The site on this target, a DUF1214 domain-containing protein from Flavobacteriaceae, is rich in aromatic side chains, with polar groups scattered among them. A binder has to cover those rings without stranding the hydrogen-bonding groups in between. All structures and outcomes here are computed predictions, and none comes from an assay.

Target: MTQAPKGAGSQYITATKDSEGQWLNGSNTYMMEIPPNVPETNFWSVILYDAKYHSMVLNEQYKWGVNSNIEGIQQEKDGSIKPYFSPEKPNGVADKNWIQTNHKQAYFVWFRVYGPKESWYDNSWVLPNIEKK

Starting 72-residue minibinder: GPKLLEVPFLGSSGKSEALLLDKEDVRRVLSSVEKDGSATVRVETSKGTYDIVFPEDKYRKKLIVVLRRFLQ

This is the structural model for those sequences.
Amino acid sequence: MTQAPKGAGSQYITATKDSEGQWLNGSNTYMMEIPPNVPETNFWSVILYDAKYHSMVLNEQYKWGVNSNIEGIQQEKDGSIKPYFSPEKPNGVADKNWIQTNHKQAYFVWFRVYGPKESWYDNSWVLPNIEKK
Amino acid sequence: GPKLLEVPFLGSSGKSEALLLDKEDVRRVLSSVEKDGSATVRVETSKGTYDIVFPEDKYRKKLIVVLRRFLQ
């Protein structure tokens, strides 16, 4: 787990692999579960980076992530938010929860909190591993 | 529209970075492409001027569209 230096006003986790230890691949469908009560005082974000160039993923959506400021992002009953990463939008997934990936393209994911709270540092809030679907 | 935009890029130190832009801070956006195909987007803000370098022009093209929509 890689964190930004303390004092930066934000903290992040990077993920290059799914819960089974396989590299994230743009051909596959993945789901990230973001539990409720993310320990941020400003906002959280999910960003997909092109693994080759470490730049934003390029897609037809002209977007490379989702964040807590998106009006109308779909929440689960328990308040969690489930972004999906896939080349085609999965059935039943809201448009705002979907980030389009490219077939065969390796990528990695940054989950970032701005204004991190104590539950980030003491691990009482935990981001689950990304799940392949 | 949203007030904030995160722009992911590879920093000059070789580390992945993200620039956080506030719509109200942005003053001017410029861009250029070099003969080797690399591209730069310059964002001039009230808090500083940021140059984001991309390995290929396709990144600049997409980012300019996103920035135009962001700054509307």

The binder meets the site mainly with its first two strands, its second helix and a loop before that helix. Each candidate is compared with the reference, the best design so far. Swaps are always in the binder, and target residues are labelled as such.

## Candidate 1

The variant with p.Pro8Leu and p.Glu17Asp looks like a far worse binder than the reference. In the reference, Pro8 on strand 1 nestles among target Ile47, Tyr49, Met56 and Trp64, while the backbone of Glu17 on strand 2 hydrogen-bonds to target Tyr49. The variant cannot be placed reliably, so its contacts are unknown and neither swap can be singled out.

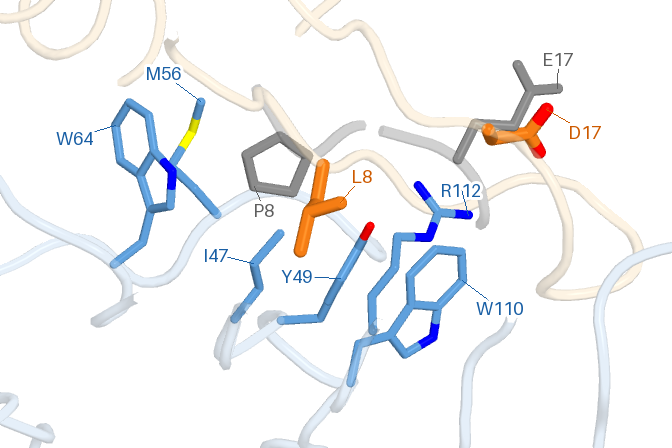
p.Pro8Leu and p.Glu17Asp overlaid on the reference pose near target Ile47, Tyr49, Met56 and Trp64, with old side chains gray, new ones orange and target residues blue. These views use one predicted model apiece and draw its polar contacts as dashes; only those that persist from model to model count as bonds in the text.

## Candidate 2

When p.Phe9Tyr and p.Tyr59Gln are modeled, the complex is destabilized. Position 9 on strand 1 only grazes the target with either ring. Tyr59 on helix 2 hydrogen-bonds to target Asp50 and lies against target Tyr53, Ser55, Met56 and Leu58. Glutamine keeps only Met56 and Leu58, making this swap the likelier cause.

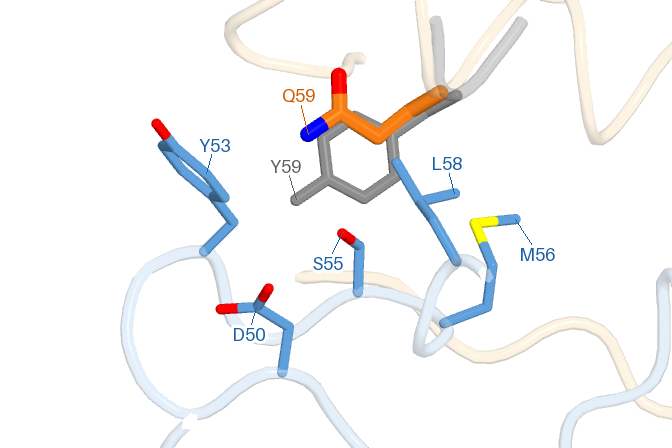
p.Tyr59Gln with target Asp50, Tyr53, Met56 and Leu58.

## Candidate 3

It would seem that p.Lys15Glu, p.Thr45Val and p.Lys62His leave predicted affinity higher. Positions 15 and 45, on strands 2 and 3, make no lasting target contact before or after. On helix 2, His62 gives up the lysine's hydrogen bonds and rests against target Leu58, Asn59 and Tyr62. Binder Arg69 gains a hydrogen bond to the backbone of target Tyr62, while binder Leu63 leaves target Met56. A ring may suit this aromatic loop, but the credit cannot be divided. All three swaps enter the reference.

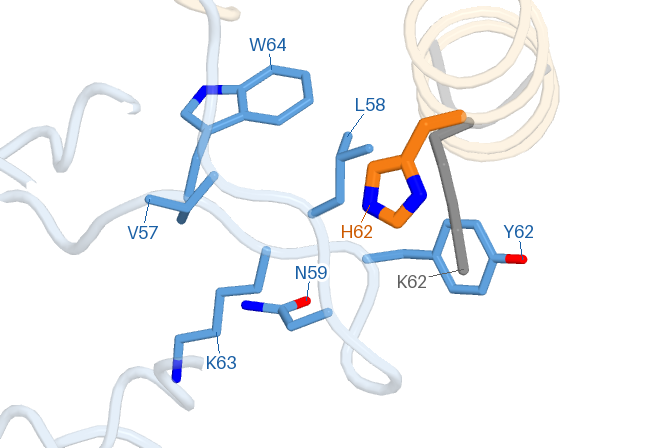
p.Lys62His with target Leu58, Asn59 and Tyr62.

## Candidate 4

Together, p.Pro55Lys, p.Glu56Ser and p.Val66Met leave a much weaker predicted binder. In the binder's loop, Lys55 still touches target Tyr53, but Ser56 loses the glutamate's hydrogen bond and contact with that residue. On helix 2, Met66 keeps target Trp64 but loses target Tyr62. Either loss could matter, as could removing the proline's backbone constraint.

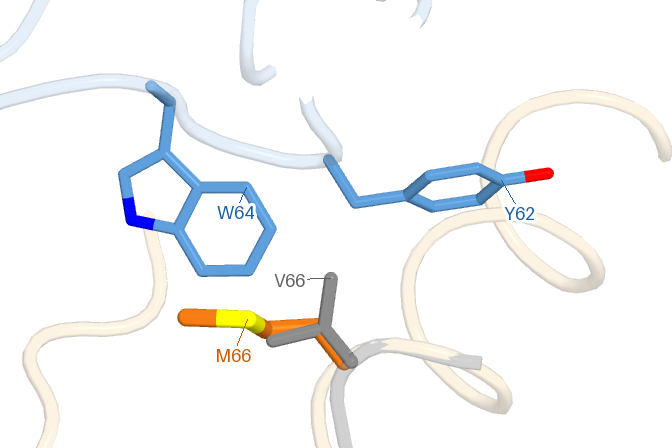
p.Val66Met with target Tyr62 and Trp64.

## Candidate 5

The p.Glu6Ala, p.Tyr59Phe variant looks much poorer as a binder than the reference. Glu6 on strand 1 hydrogen-bonds to target Ser45 and Tyr114 and leans on target Ile47. Alanine retains only the backbone bond to target Trp64. Phe59 preserves the ring contacts but lacks the hydroxyl for target Asp50. Both swaps remove polar partners, which plausibly explains the drop.

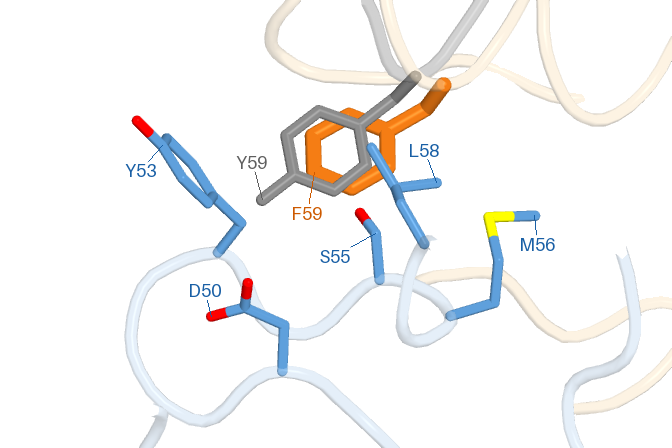
p.Tyr59Phe with target Asp50, Tyr53, Met56 and Leu58.

## Candidate 6

Modeling p.Glu6Trp with p.Ser16Ile gives a less stable complex. Trp6 still hydrogen-bonds to target Ser45 and Tyr114 and extends to target Phe43 and Asn67, but binder Leu20 loses target Tyr114. On strand 2, Ile16 stays against target Tyr49, Phe108 and Trp110 but cannot make the serine's hydrogen bond to target His54. The added bulk apparently fails to offset these losses.

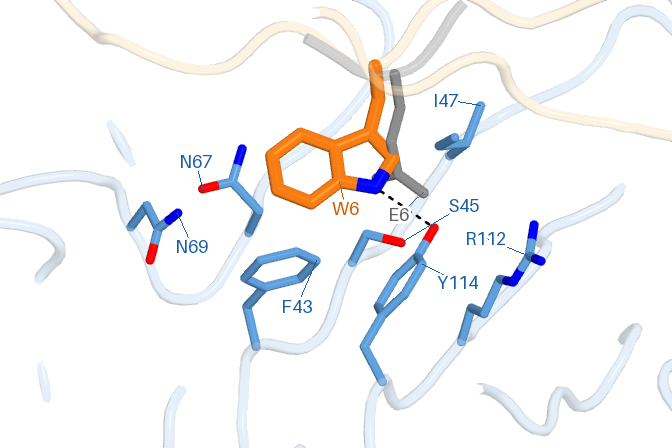
p.Glu6Trp with target Phe43, Ser45, Asn67 and Tyr114.

## Candidate 7

Predicted affinity appears far lower with p.Leu10Ser and p.Leu20Lys. Ser10 on strand 1 still touches target His54, and Lys20 on strand 2 still meets target Phe43 and Tyr114. Binder Arg69 loses its hydrogen bond to target Tyr62. The contacts explain little, although placing a charge against the rings that Leu20 covers may be costly.

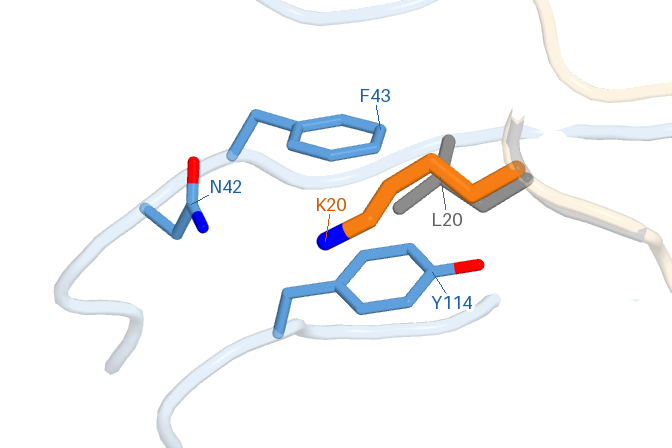
p.Leu20Lys with target Phe43 and Tyr114.

## Candidate 8

The pair p.Phe9Leu and p.Leu63Gly is predicted to leave a far weaker binder. Leu9 loses an already marginal contact. Leu63 on helix 2 lies against target Trp64, which glycine scarcely reaches. Binder Glu6 gains a salt bridge to target Arg112 but loses its backbone bond to target Trp64. Glycine probably both leaves a gap and loosens the helix.

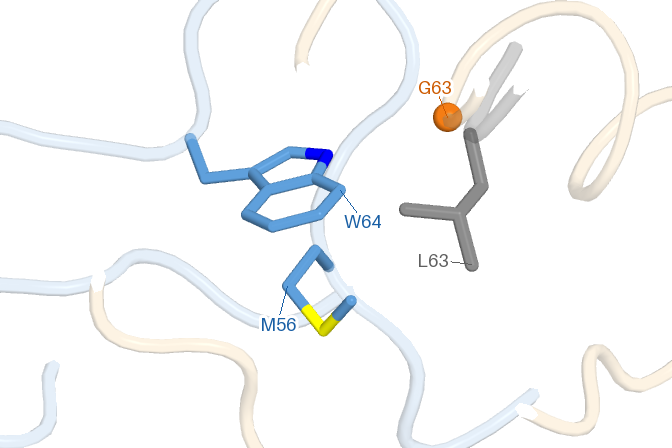
p.Leu63Gly with target Met56 and Trp64.

## Candidate 9

The p.Pro8Leu variant looks like a far worse binder than the reference. Leucine keeps target Ile47, Tyr49 and Met56 but trades target Trp64 for Trp110. Binder Ser16 loses target Tyr49, Phe108 and its hydrogen bond to target His54. The compact proline seems to fit where leucine disturbs the neighbouring strand, so this swap alone could account for candidate 1.

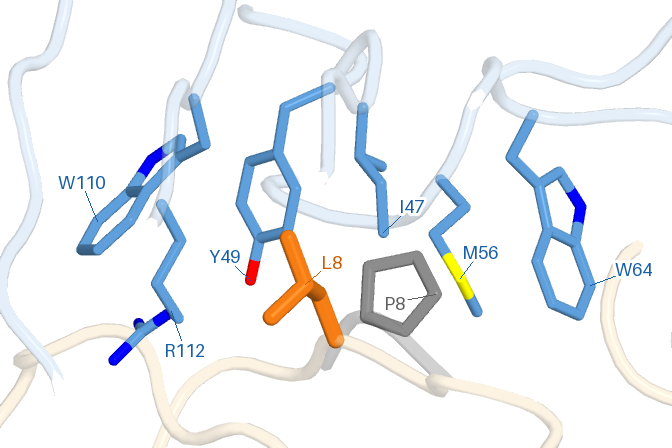
p.Pro8Leu with target Ile47, Tyr49, Met56, Trp64 and Trp110.

## Candidate 10

When p.Glu6His, p.Ser16Leu and p.Leu63Asn are modeled, the complex is strongly destabilized. No dependable binding position emerges, so the new contacts are unknown. The swaps alter the partner of target Ser45 and Tyr114, remove the hydroxyl facing target His54, and make the group beside target Trp64 polar. Any of these could contribute.

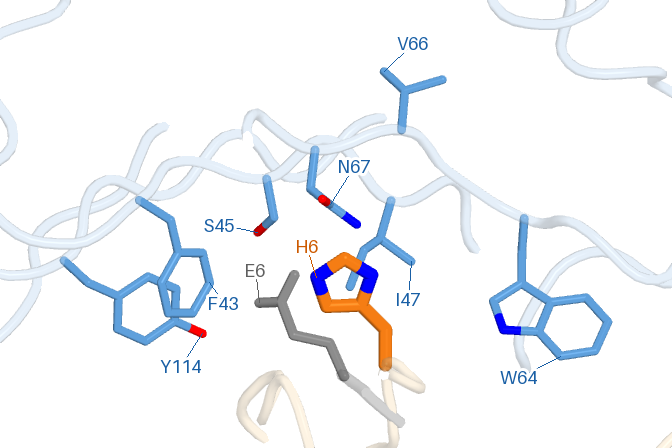
p.Glu6His with target Ser45, Ile47 and Tyr114.

## Candidate 11

It would seem that p.Tyr59Glu leaves predicted affinity much lower. Of the tyrosine's partners, glutamate keeps only target Leu58, and binder Glu56 also lets go of target Tyr53. The swap removes a ring and replaces the donor to target Asp50 with a like charge. Together with the glutamine and phenylalanine candidates, this suggests that both ring and hydroxyl are useful.

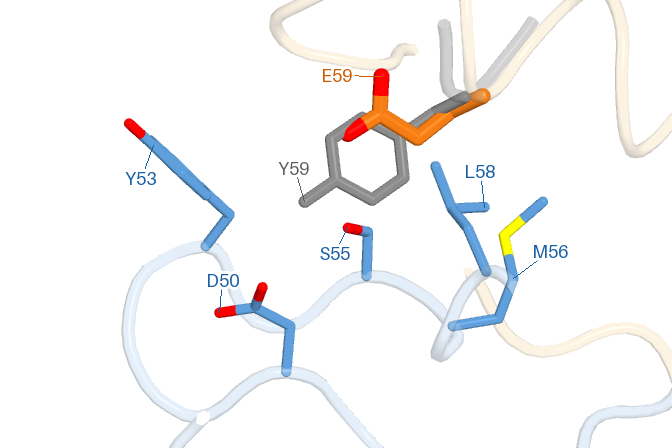
p.Tyr59Glu with target Asp50, Tyr53 and Leu58.

## Candidate 12

Combining p.Glu6Asp and p.Phe9Tyr leaves a weaker predicted binder. Asp6 keeps the hydrogen bonds to target Ser45 and Tyr114 but exchanges target Ile47 for Phe43, and Tyr9 remains peripheral. Binder Ser16 loses its bond to target His54. The shorter acid may pull the strands out of place, though Tyr9, also present in candidate 2, cannot be cleared.

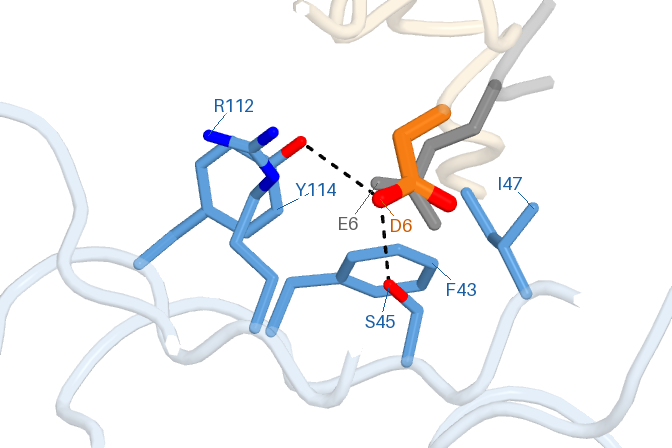
p.Glu6Asp with target Phe43, Ser45, Ile47 and Tyr114.

## Candidate 13

The p.Phe54Ile variant looks like neither a better nor a worse binder than the reference. Phe54, in the binder's loop, touches target Ser55 and Met56, whereas isoleucine makes no persistent contact. Binder Leu63 regains target Met56, which may compensate. The reference keeps Phe54.

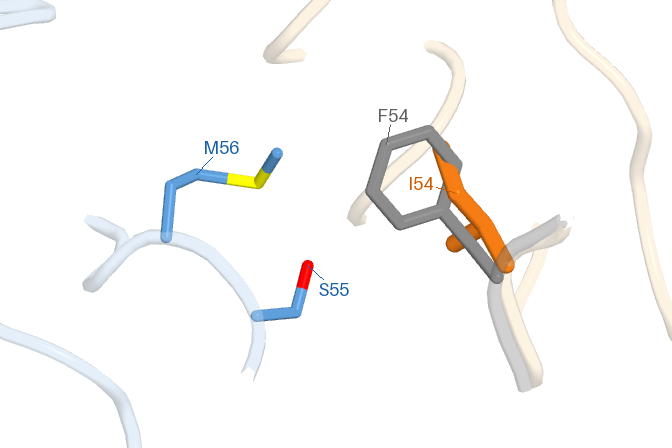
p.Phe54Ile with target Ser55 and Met56.

## Candidate 14

With p.Pro55His modeled, the complex is severely destabilized. Pro55 rests against target Tyr53, and the histidine variant has no trustworthy placement to compare. Proline probably shapes the loop that presents binder Glu56 and leads toward Tyr59, a reading that also fits the lysine in candidate 4.

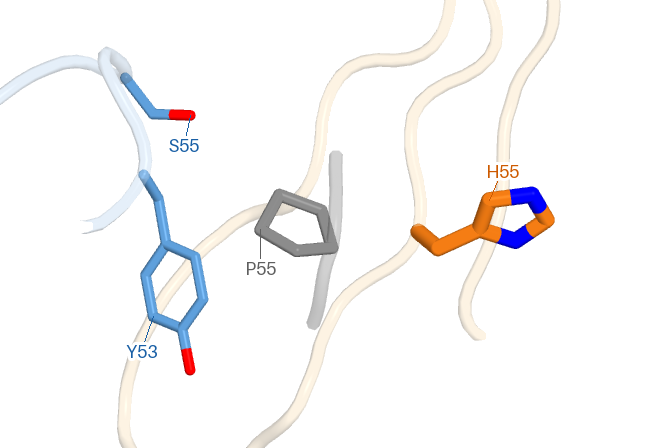
p.Pro55His overlaid on the reference pose near target Tyr53 and Ser55.

## Candidate 15

It would seem that p.Leu4Tyr and p.Leu20Ile lower the expected affinity. Leu4, in the loop before strand 1, touches target Phe43, and tyrosine loses that contact. Ile20 keeps target Phe43 and Tyr114. Reduced cover on Phe43 or a poorer fit of the branched isoleucine could be responsible.

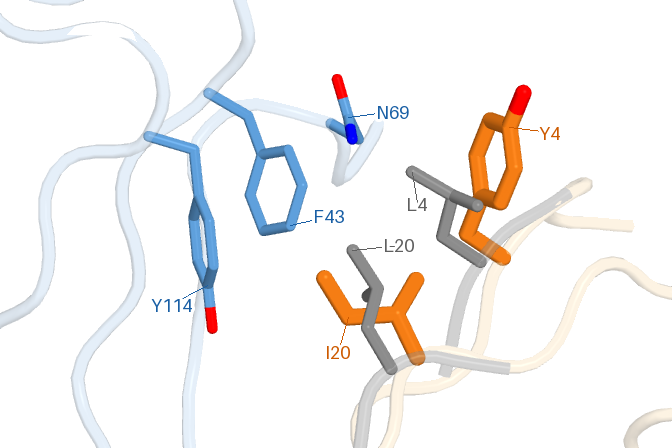
p.Leu4Tyr and p.Leu20Ile with target Phe43 and Tyr114.

## Candidate 16

Alone, p.Ser16Thr leaves a stronger predicted binder. Threonine keeps the serine's hydrogen bond to target His54 and its contacts with target Tyr49, Phe108 and Trp110. The extra methyl probably fills this aromatic hollow better and favors the strand conformation. Unlike isoleucine and leucine, threonine adds carbon while keeping the hydroxyl. The swap joins the reference.

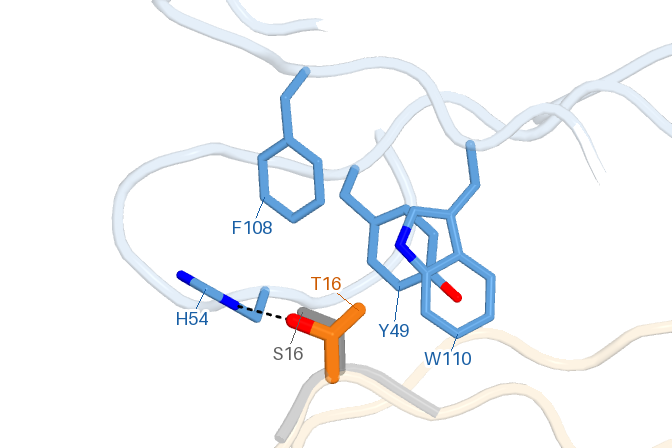
p.Ser16Thr with target Tyr49, His54, Phe108 and Trp110.

## Candidate 17

The p.Leu10Gln, p.Ala18Ile variant looks like a better binder than the reference. Leu10 touches target His54 and pairs with its backbone, whereas Gln10 lies against target Tyr53 and hydrogen-bonds to that backbone instead. On strand 2, Ala18 contacts target Trp110, while Ile18 lightly brushes it and target Ile47, Tyr49, Arg112 and Tyr114. Binder Val7 gains target Trp64, and binder Leu4 leaves target Phe43. The new polar contact or the fuller strand surface may help, but neither is isolated. Both swaps are kept.

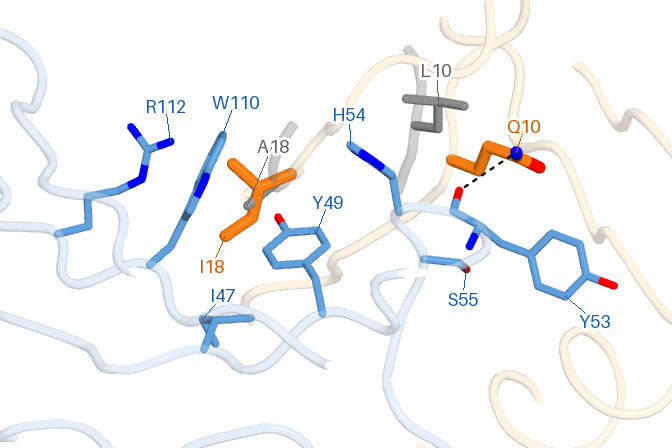
p.Leu10Gln and p.Ala18Ile with target Tyr49, Tyr53, His54 and Trp110.

## The final design

Candidate 17 is the best overall, carrying p.Leu10Gln, p.Lys15Glu, p.Ser16Thr, p.Ala18Ile, p.Thr45Val and p.Lys62His. It is predicted to bind far better than the start, with a confidently modeled interface.

Final sequence: GPKLLEVPFQGSSGETEILLLDKEDVRRVLSSVEKDGSATVRVEVSKGTYDIVFPEDKYRKHLIVVLRRFLQ

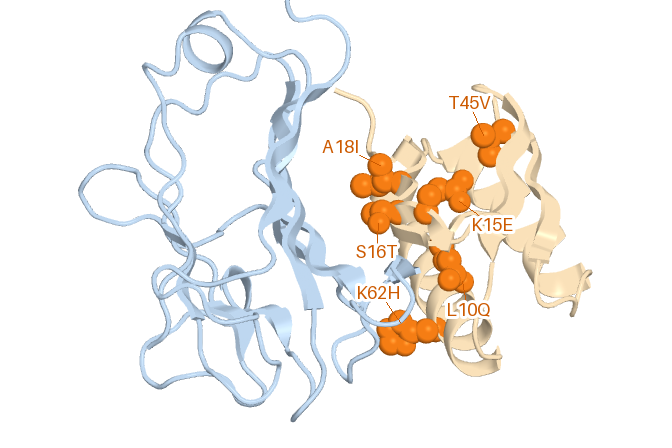
The final complex, with the target pale blue, the binder pale orange and side chains that differ from the start as orange spheres.

## What the target wants

The predictions favor close-fitting side chains that cover the target's rings while supplying its polar partners. Single swaps give the firmest evidence: proline at binder position 8 in the hydrophobic pocket, threonine at 16 beside target His54, proline at 55 against target Tyr53, and tyrosine at 59 reaching target Asp50.

Combined swaps suggest keeping binder Glu6 for target Ser45 and Tyr114, Glu56 for target Tyr53, and aliphatic Leu20, Leu63 and Val66 against the aromatic surface. Binder Gln10, Ile18 and His62 are favored only in combination, and Phe54 appears replaceable by isoleucine.

The predictions argue against replacing either interface proline, putting an acid near target Asp50, and giving up the hydroxyls at binder positions 16 and 59. Charge or glycine in place of the interface leucines also looks unfavorable.